# Binder substitutions against a Chloroflexota HD domain-containing protein

The target is an HD domain-containing protein from Chloroflexota.

Target sequence: MSVSAVQRVRQGLGELLAFARPVQMSLAAEYLTPPQQALFARLRRAEQLHSLNVLRALLAQGDTPRALAVAALLHDAGKICYPLTTGEKTLAVLARVFLPALARRWMDGDPRRRWQRPFVVYAHHPAWSAELLAAAGADETAIWLAAHHADDAARWTGHRHHDLLRRLQAADDAN

Starting minibinder sequence: QDLLPEEATLATLREMKRAFGSDDELDDFEDAMEDLHDAAGEDLEDADDDEREEIREFREAMREMMRLFRRVRNE

The predicted pose of the binder on its target:
């Protein structure tokens, strides 16, 4: 069993318990403009807590450009388009691990169909996040990081944002 | 269909059961599988042959995952 699969399941379980934890909105407000704060407020509580933990991990590592902080806070914003229960998120992760060929087909589905939705959201929320960030006036770097945050970083070797992408992904994977 | 790697799936489901704090959380996960299985079934009537096969594959995968998870819950 891959370490990545186990980590993803544990992250989903942590989200089940997140409802009791306070969300530090003041930290998010240090980096987000008012339209971006409004977008962040639309995330579910578990996603807000996750995004703040990603930001805190980046800050603990050192110098964090504003665009990276914005991406950390809003890379999952696309999930507001089709909200999932924690059980549905968990199921999508498990299906990708144990039924990868079938899950890949379901990722090309229609998110208005409830049974396809968890897979479509998993696959496409980076692009949707980028669209929402652009509408909220985010910097081009933050938009790019959100759009590609789930990509294999090797695809972007040599790209001007490659180092920031790797930092974001490492912080996201740890949380 | 025997689509799942049974031993690896059981090991992961046991970790999930240990991490869940209550029966409500276990019920939520089982309910998600059942709800999506049923939602896919509602689409069968209007599906063409390719969609129908895809829906059947999805429903079988949900049934098998539910079977394994229920087995873990009875341990």

All structures and binding outcomes here are computed predictions, not measurements.

Step 1. M33L changes a methionine in binder helix 2 that rests against target L91. Set against the starting design, the variant is predicted to be inferior in binding. Leucine still meets L91, but binder L36 and E54 lose contact with target W115, so its branched shape may seat the helix differently.

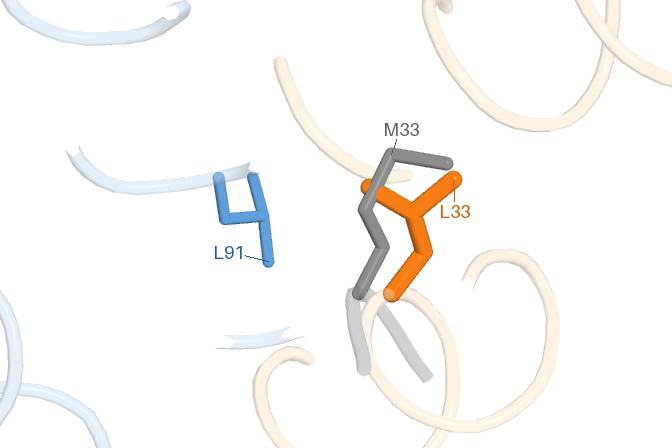
M33L is shown beside target L91, with the old side chain gray, the new one orange and the target residue blue. These views use one predicted model apiece and draw its polar contacts as dashes; the text counts only contacts that most of the models share.

Step 2. D35N removes a charge from helix 2, where the aspartate only grazes target R114. The binder bearing it is predicted to engage the target far less tightly than the starting design does. No reliable pose emerges, though lost attraction to the arginine is a plausible cause.

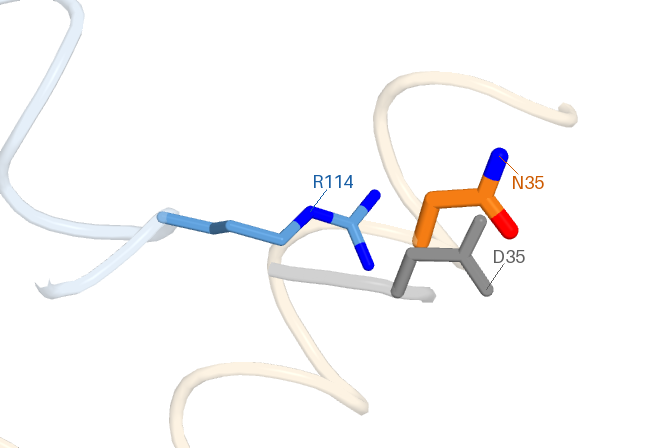
D35N is shown with target R114.

Step 3. A11M+E15V alters two helix 1 residues that have no lasting contact with the target. After these substitutions, the binder is expected to hold on more loosely than the starting design. Neither new side chain finds a steady partner, so the pair may simply add exposed hydrophobic surface.

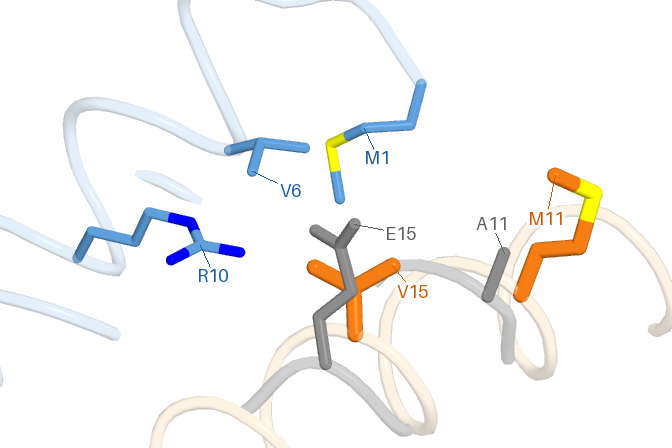
A11M and E15V are shown with target M1, V6 and R10.

Step 4. E15Q+M62W changes the same free glutamate and a helix 3 methionine that touches target L91. Benchmarked against the starting design, the variant ranks far lower for predicted binding. Its placement is uncertain. Tryptophan may be too bulky beside L91, but its effect is not separated from that of E15Q.

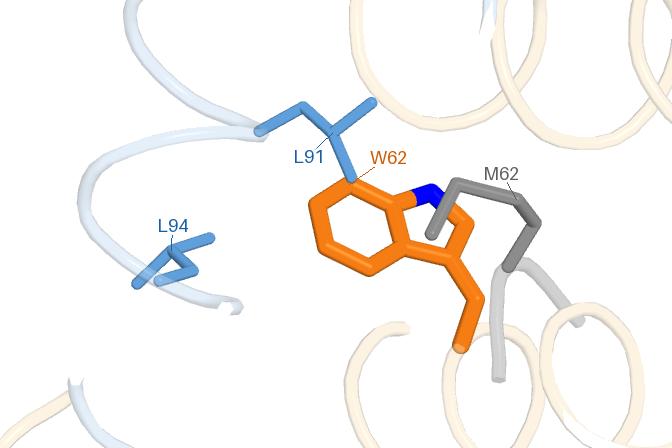
M62W is shown with target L91 and L94.

Step 5. F29N+L36F replaces two helix 2 residues: F29 lies against target T90, L91 and L94, and L36 against target L91, R114, W115 and P118. With both in place, predicted binding falls. N29 only brushes the target, while F36 meets target E88, L91 and P118 but not W115. Trading an aromatic ring for a small polar group probably costs hydrophobic burial, though either substitution could contribute.

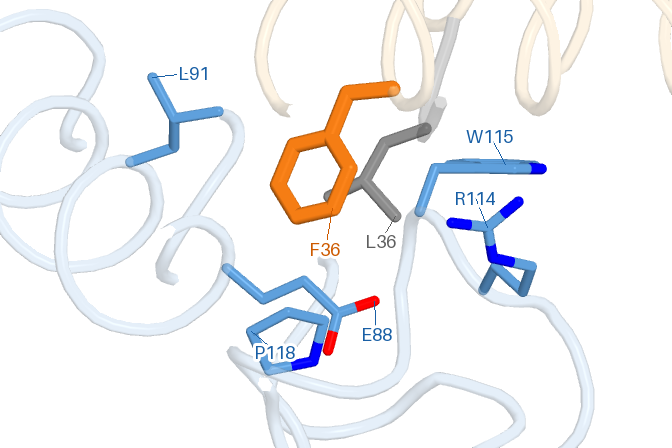
L36F is shown with target E88, L91, R114, W115 and P118.

Step 6. D28N+E51D alters binder D28, which hydrogen-bonds to the backbone of target G87, and E51, which forms a salt bridge with target R113. Compared with the starting design, its computed binding is inferior. D51 keeps the bridge, but N28 loses the hydrogen bond. An amide may suit that backbone less well than a carboxylate, although the shorter D51 may share the blame.

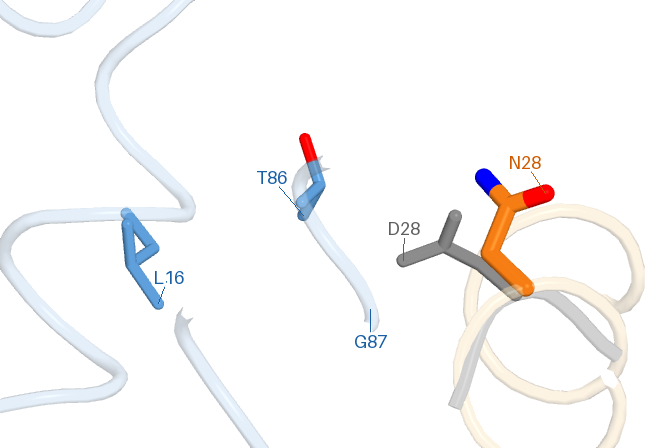
D28N is shown with target L16, T86 and G87.

Step 7. A8P places proline early in helix 1, where alanine lightly touches target M1 and F98. The binder bearing it is predicted to engage the target far more tightly, and it becomes the best design so far. P8 only grazes F98, while binder D43 gains a salt bridge with target R113. Local contacts do not explain the gain; proline may help set the start of the helix.

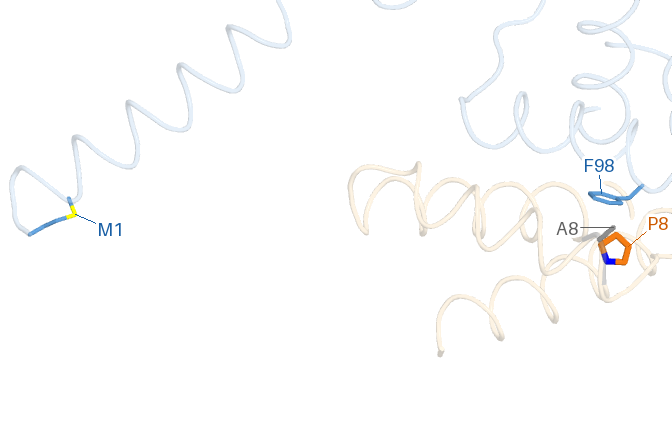
A8P is shown with target M1 and F98.

Step 8. P8A+A39D removes that proline near target F98 and replaces a helix 2 alanine that skims target R114 and W115. Afterward, the modelled hold on the target is far looser than that of the best design so far. No dependable pose results. Undoing step 7 probably contributes, and the new aspartate may too.

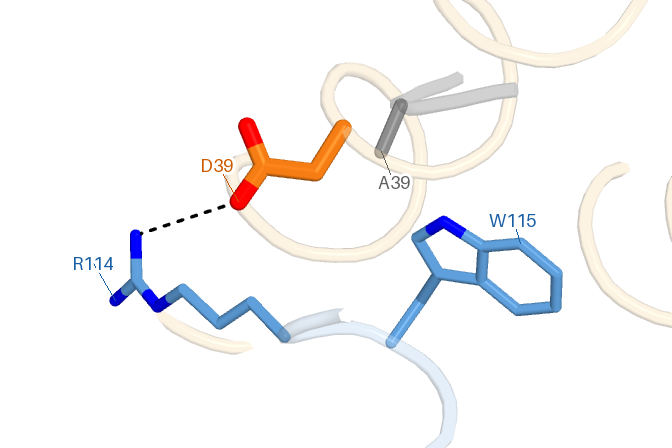
A39D is shown with target R114 and W115.

Step 9. E51D alone shortens a helix 3 glutamate that, in the A8P design, scarcely reaches target R113. The variant ranks below the best design so far for predicted binding. D51 forms a salt bridge with R113 while binder D43 loses its own, which suggests an unfavorable exchange of partners.

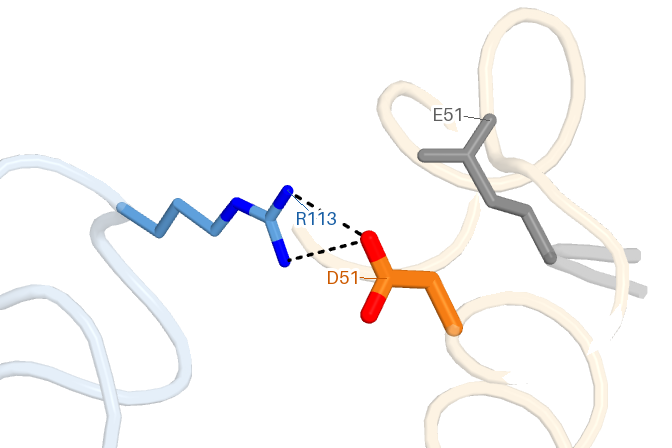
E51D is shown with target R113.

Step 10. A39D+E51D changes two residues in marginal contact, A39 with target R114 and W115, and E51 with target R113. With the pair in place, predicted binding falls sharply, and the binder cannot be placed reliably. Since E51D alone costs less, A39D appears to add harm, perhaps by crowding a charge against the tryptophan.

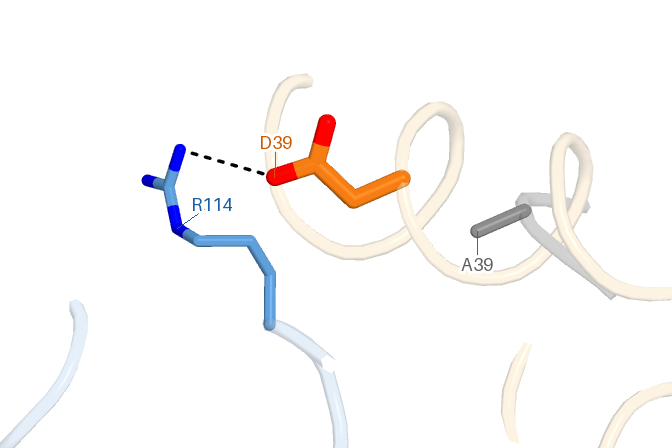
A39D is shown with target R114.

Step 11. I55A trims a helix 3 isoleucine that leans on target W115. Set against the best design so far, its predicted binding is far inferior. Alanine still touches W115 but probably covers much less of the ring, and may support the binder's helical bundle less well.

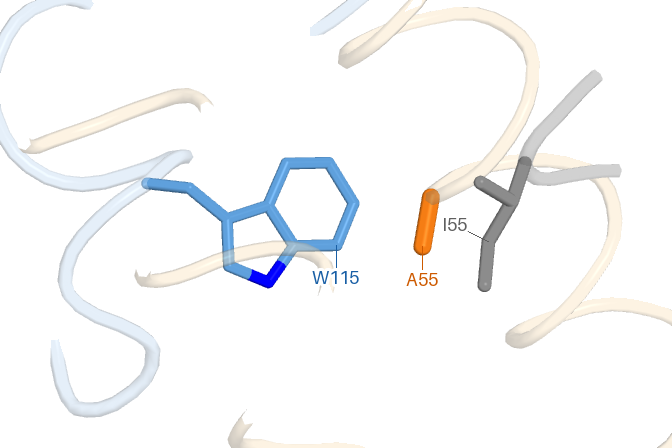
I55A is shown with target W115.

Step 12. D49G+E64Q removes two helix 3 acids, neither in steady contact with the target. This binder is predicted to engage the target more tightly and becomes the best design so far, carrying both substitutions forward with A8P. The new residues also stay clear of the target, so contacts offer no explanation, and neither can be credited alone.

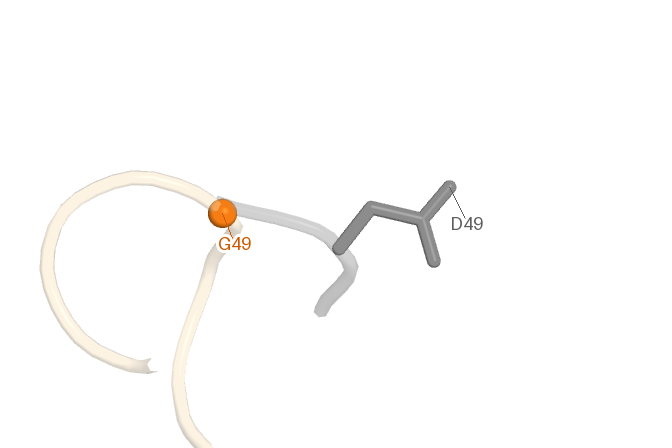
D49G is shown with no target residue close enough to draw.

Step 13. E51D returns in the updated design, where E51 forms a salt bridge with target R113. After the substitution, the binder is expected to hold on about as tightly as the best design so far, which stays unchanged. D51 keeps the bridge. Either acid apparently reaches R113, and the cost in step 9 may depend on the accompanying loss at binder D43.

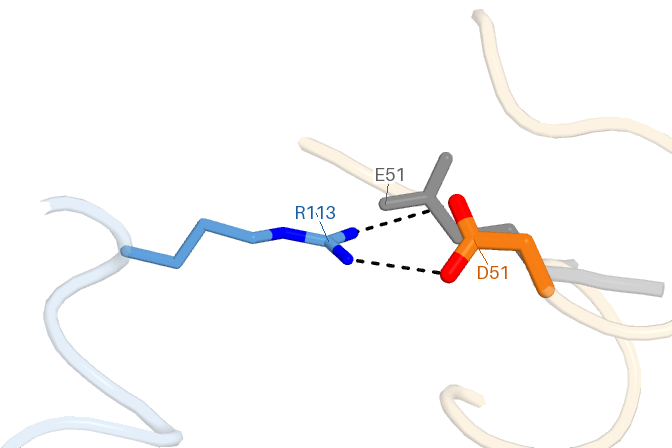
E51D is shown beside target R113.

Step 14. L13R+F20Y changes binder L13, a helix 1 residue that grazes target L94, and binder F20, a loop residue resting on target L13. Benchmarked against the best design so far, the variant ranks lower for computed binding. R13 finds no steady partner, Y20 hydrogen-bonds to target T90, and the pose shifts. The new polar bond seemingly fails to compensate for the rearranged hydrophobic contacts, though the two effects are not separated.

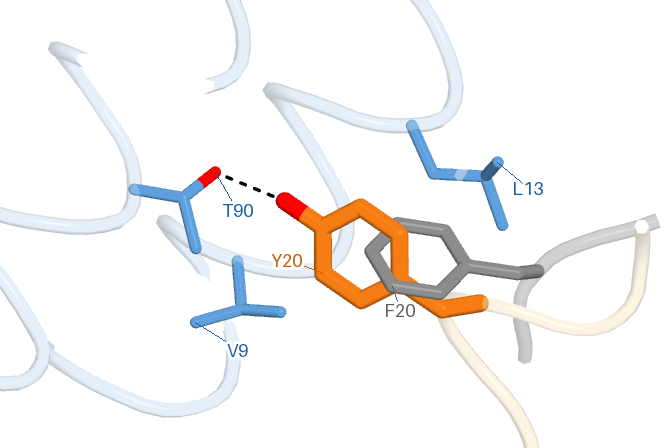
F20Y is shown with target V9, L13 and T90.

Step 15. P8M+M33I replaces the proline that skims target F98 and the methionine on target L91. With both in place, predicted binding stays about level, and neither is kept. M8 settles against F98, and I33 retains L91. Proline is thus not the only workable residue at position 8, although a gain from one substitution could mask a loss from the other.

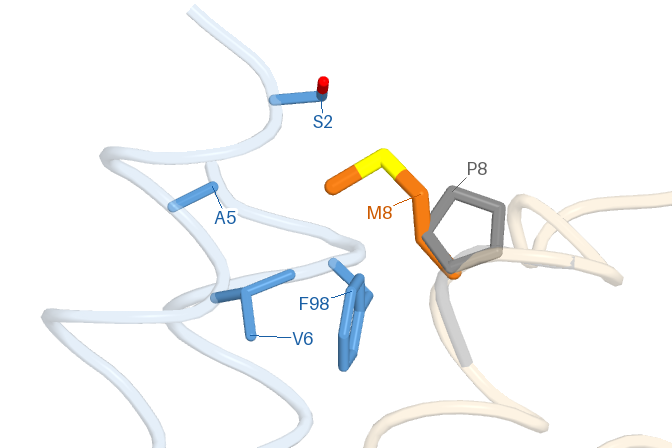
P8M is shown with target S2, A5, V6 and F98, with the old binder laid onto the new pose.

Step 16. L4E puts a charge in the binder's N-terminal loop, where leucine contacts target L99. Compared with the best design so far, its modelled binding is far inferior. E4 lies against target F98 and makes a backbone-to-backbone hydrogen bond with it, while binder L3 moves onto F98 and L99 and binder P5 loses F98. This hydrophobic patch probably accommodates glutamate poorly, forcing the loop to rearrange.

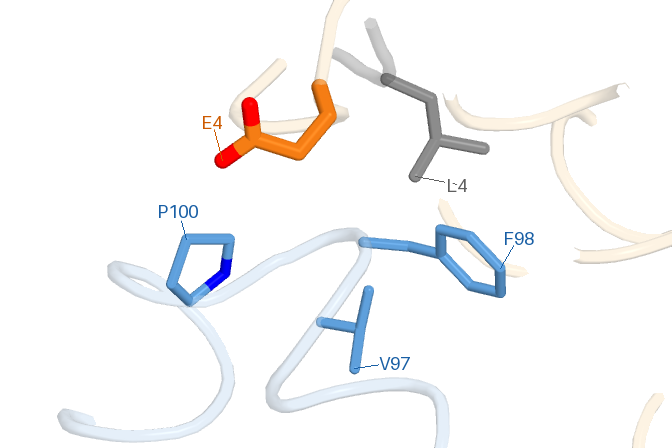
L4E is shown with target V97, F98 and P100, with the old binder laid onto the new pose.

Step 17. L36V+E51R shortens the leucine touching target R114, W115 and P118, and reverses the charge paired with target R113. The resulting binder is predicted to engage the target far less tightly than the best design so far. V36 meets target L91 and W115, and R51 lies against target W106, with the salt bridge gone. Reduced hydrophobic reach and repulsion from R113 could both contribute.

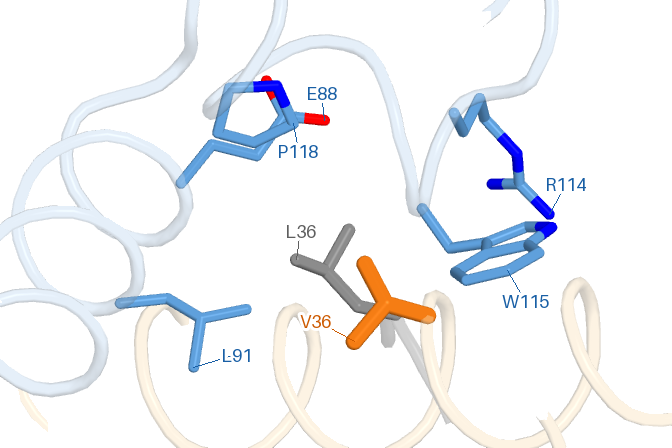
L36V is shown with target E88, L91, R114, W115 and P118.

Step 18. F29Y adds a hydroxyl to the helix 2 ring that sits against target G87, T90, L91 and L94. After it, the binder is expected to hold on far more loosely than the best design so far. Y29 keeps G87 and T90 but loses both leucines, suggesting that the hydroxyl is too polar or too bulky for this site.

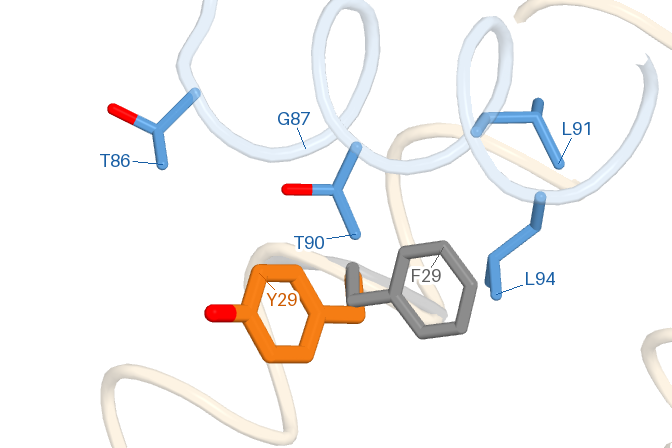
F29Y is shown with target T86, G87, T90, L91 and L94.

The best design overall is A8P+D49G+E64Q, from step 12. Its predicted binding is far better than that of the starting design, and its interface is modelled with confidence.

Final sequence: QDLLPEEPTLATLREMKRAFGSDDELDDFEDAMEDLHDAAGEDLEDADGDEREEIREFREAMRQMMRLFRRVRNE

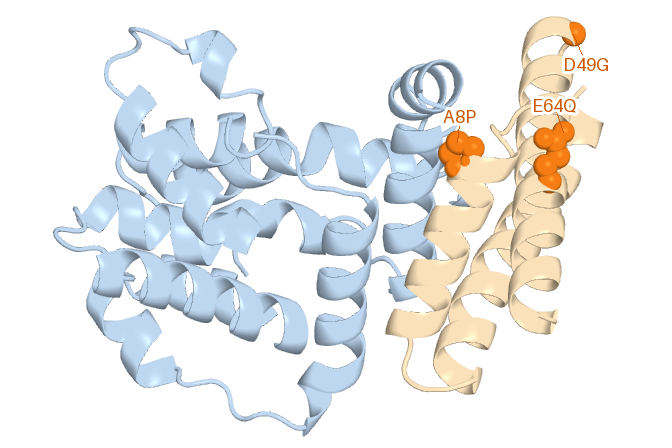
The final complex shows the target in pale blue and the binder in pale orange, with the side chains changed by A8P+D49G+E64Q as orange spheres.

The predictions favor a binder that covers the target's hydrophobic helical surfaces with well-fitted nonpolar side chains. Single substitutions give the clearest support for binder F29 against target L91 and L94, I55 against target W115, and L4 against target L99. They also favor methionine over leucine at position 33. Binder F20, L36 and M62 look worth keeping, though they change only in pairs. Binder M16 and F58 extend the modelled hydrophobic interface but are untested.

Around that core, the predictions favor acids on the binder: D35 near target R114 and, less certainly, D28 at the target G87 backbone and E51 near target R113. Aspartate at position 51 offers no advantage, and alanine is preferred to aspartate at 39. The predicted gains come from positions with little or no target contact, namely proline at 8 and the D49G+E64Q pair. The changes to avoid are adding charge or a hydroxyl at the hydrophobic contacts, shrinking the side chains on target W115, and removing the acids that face the target's arginines.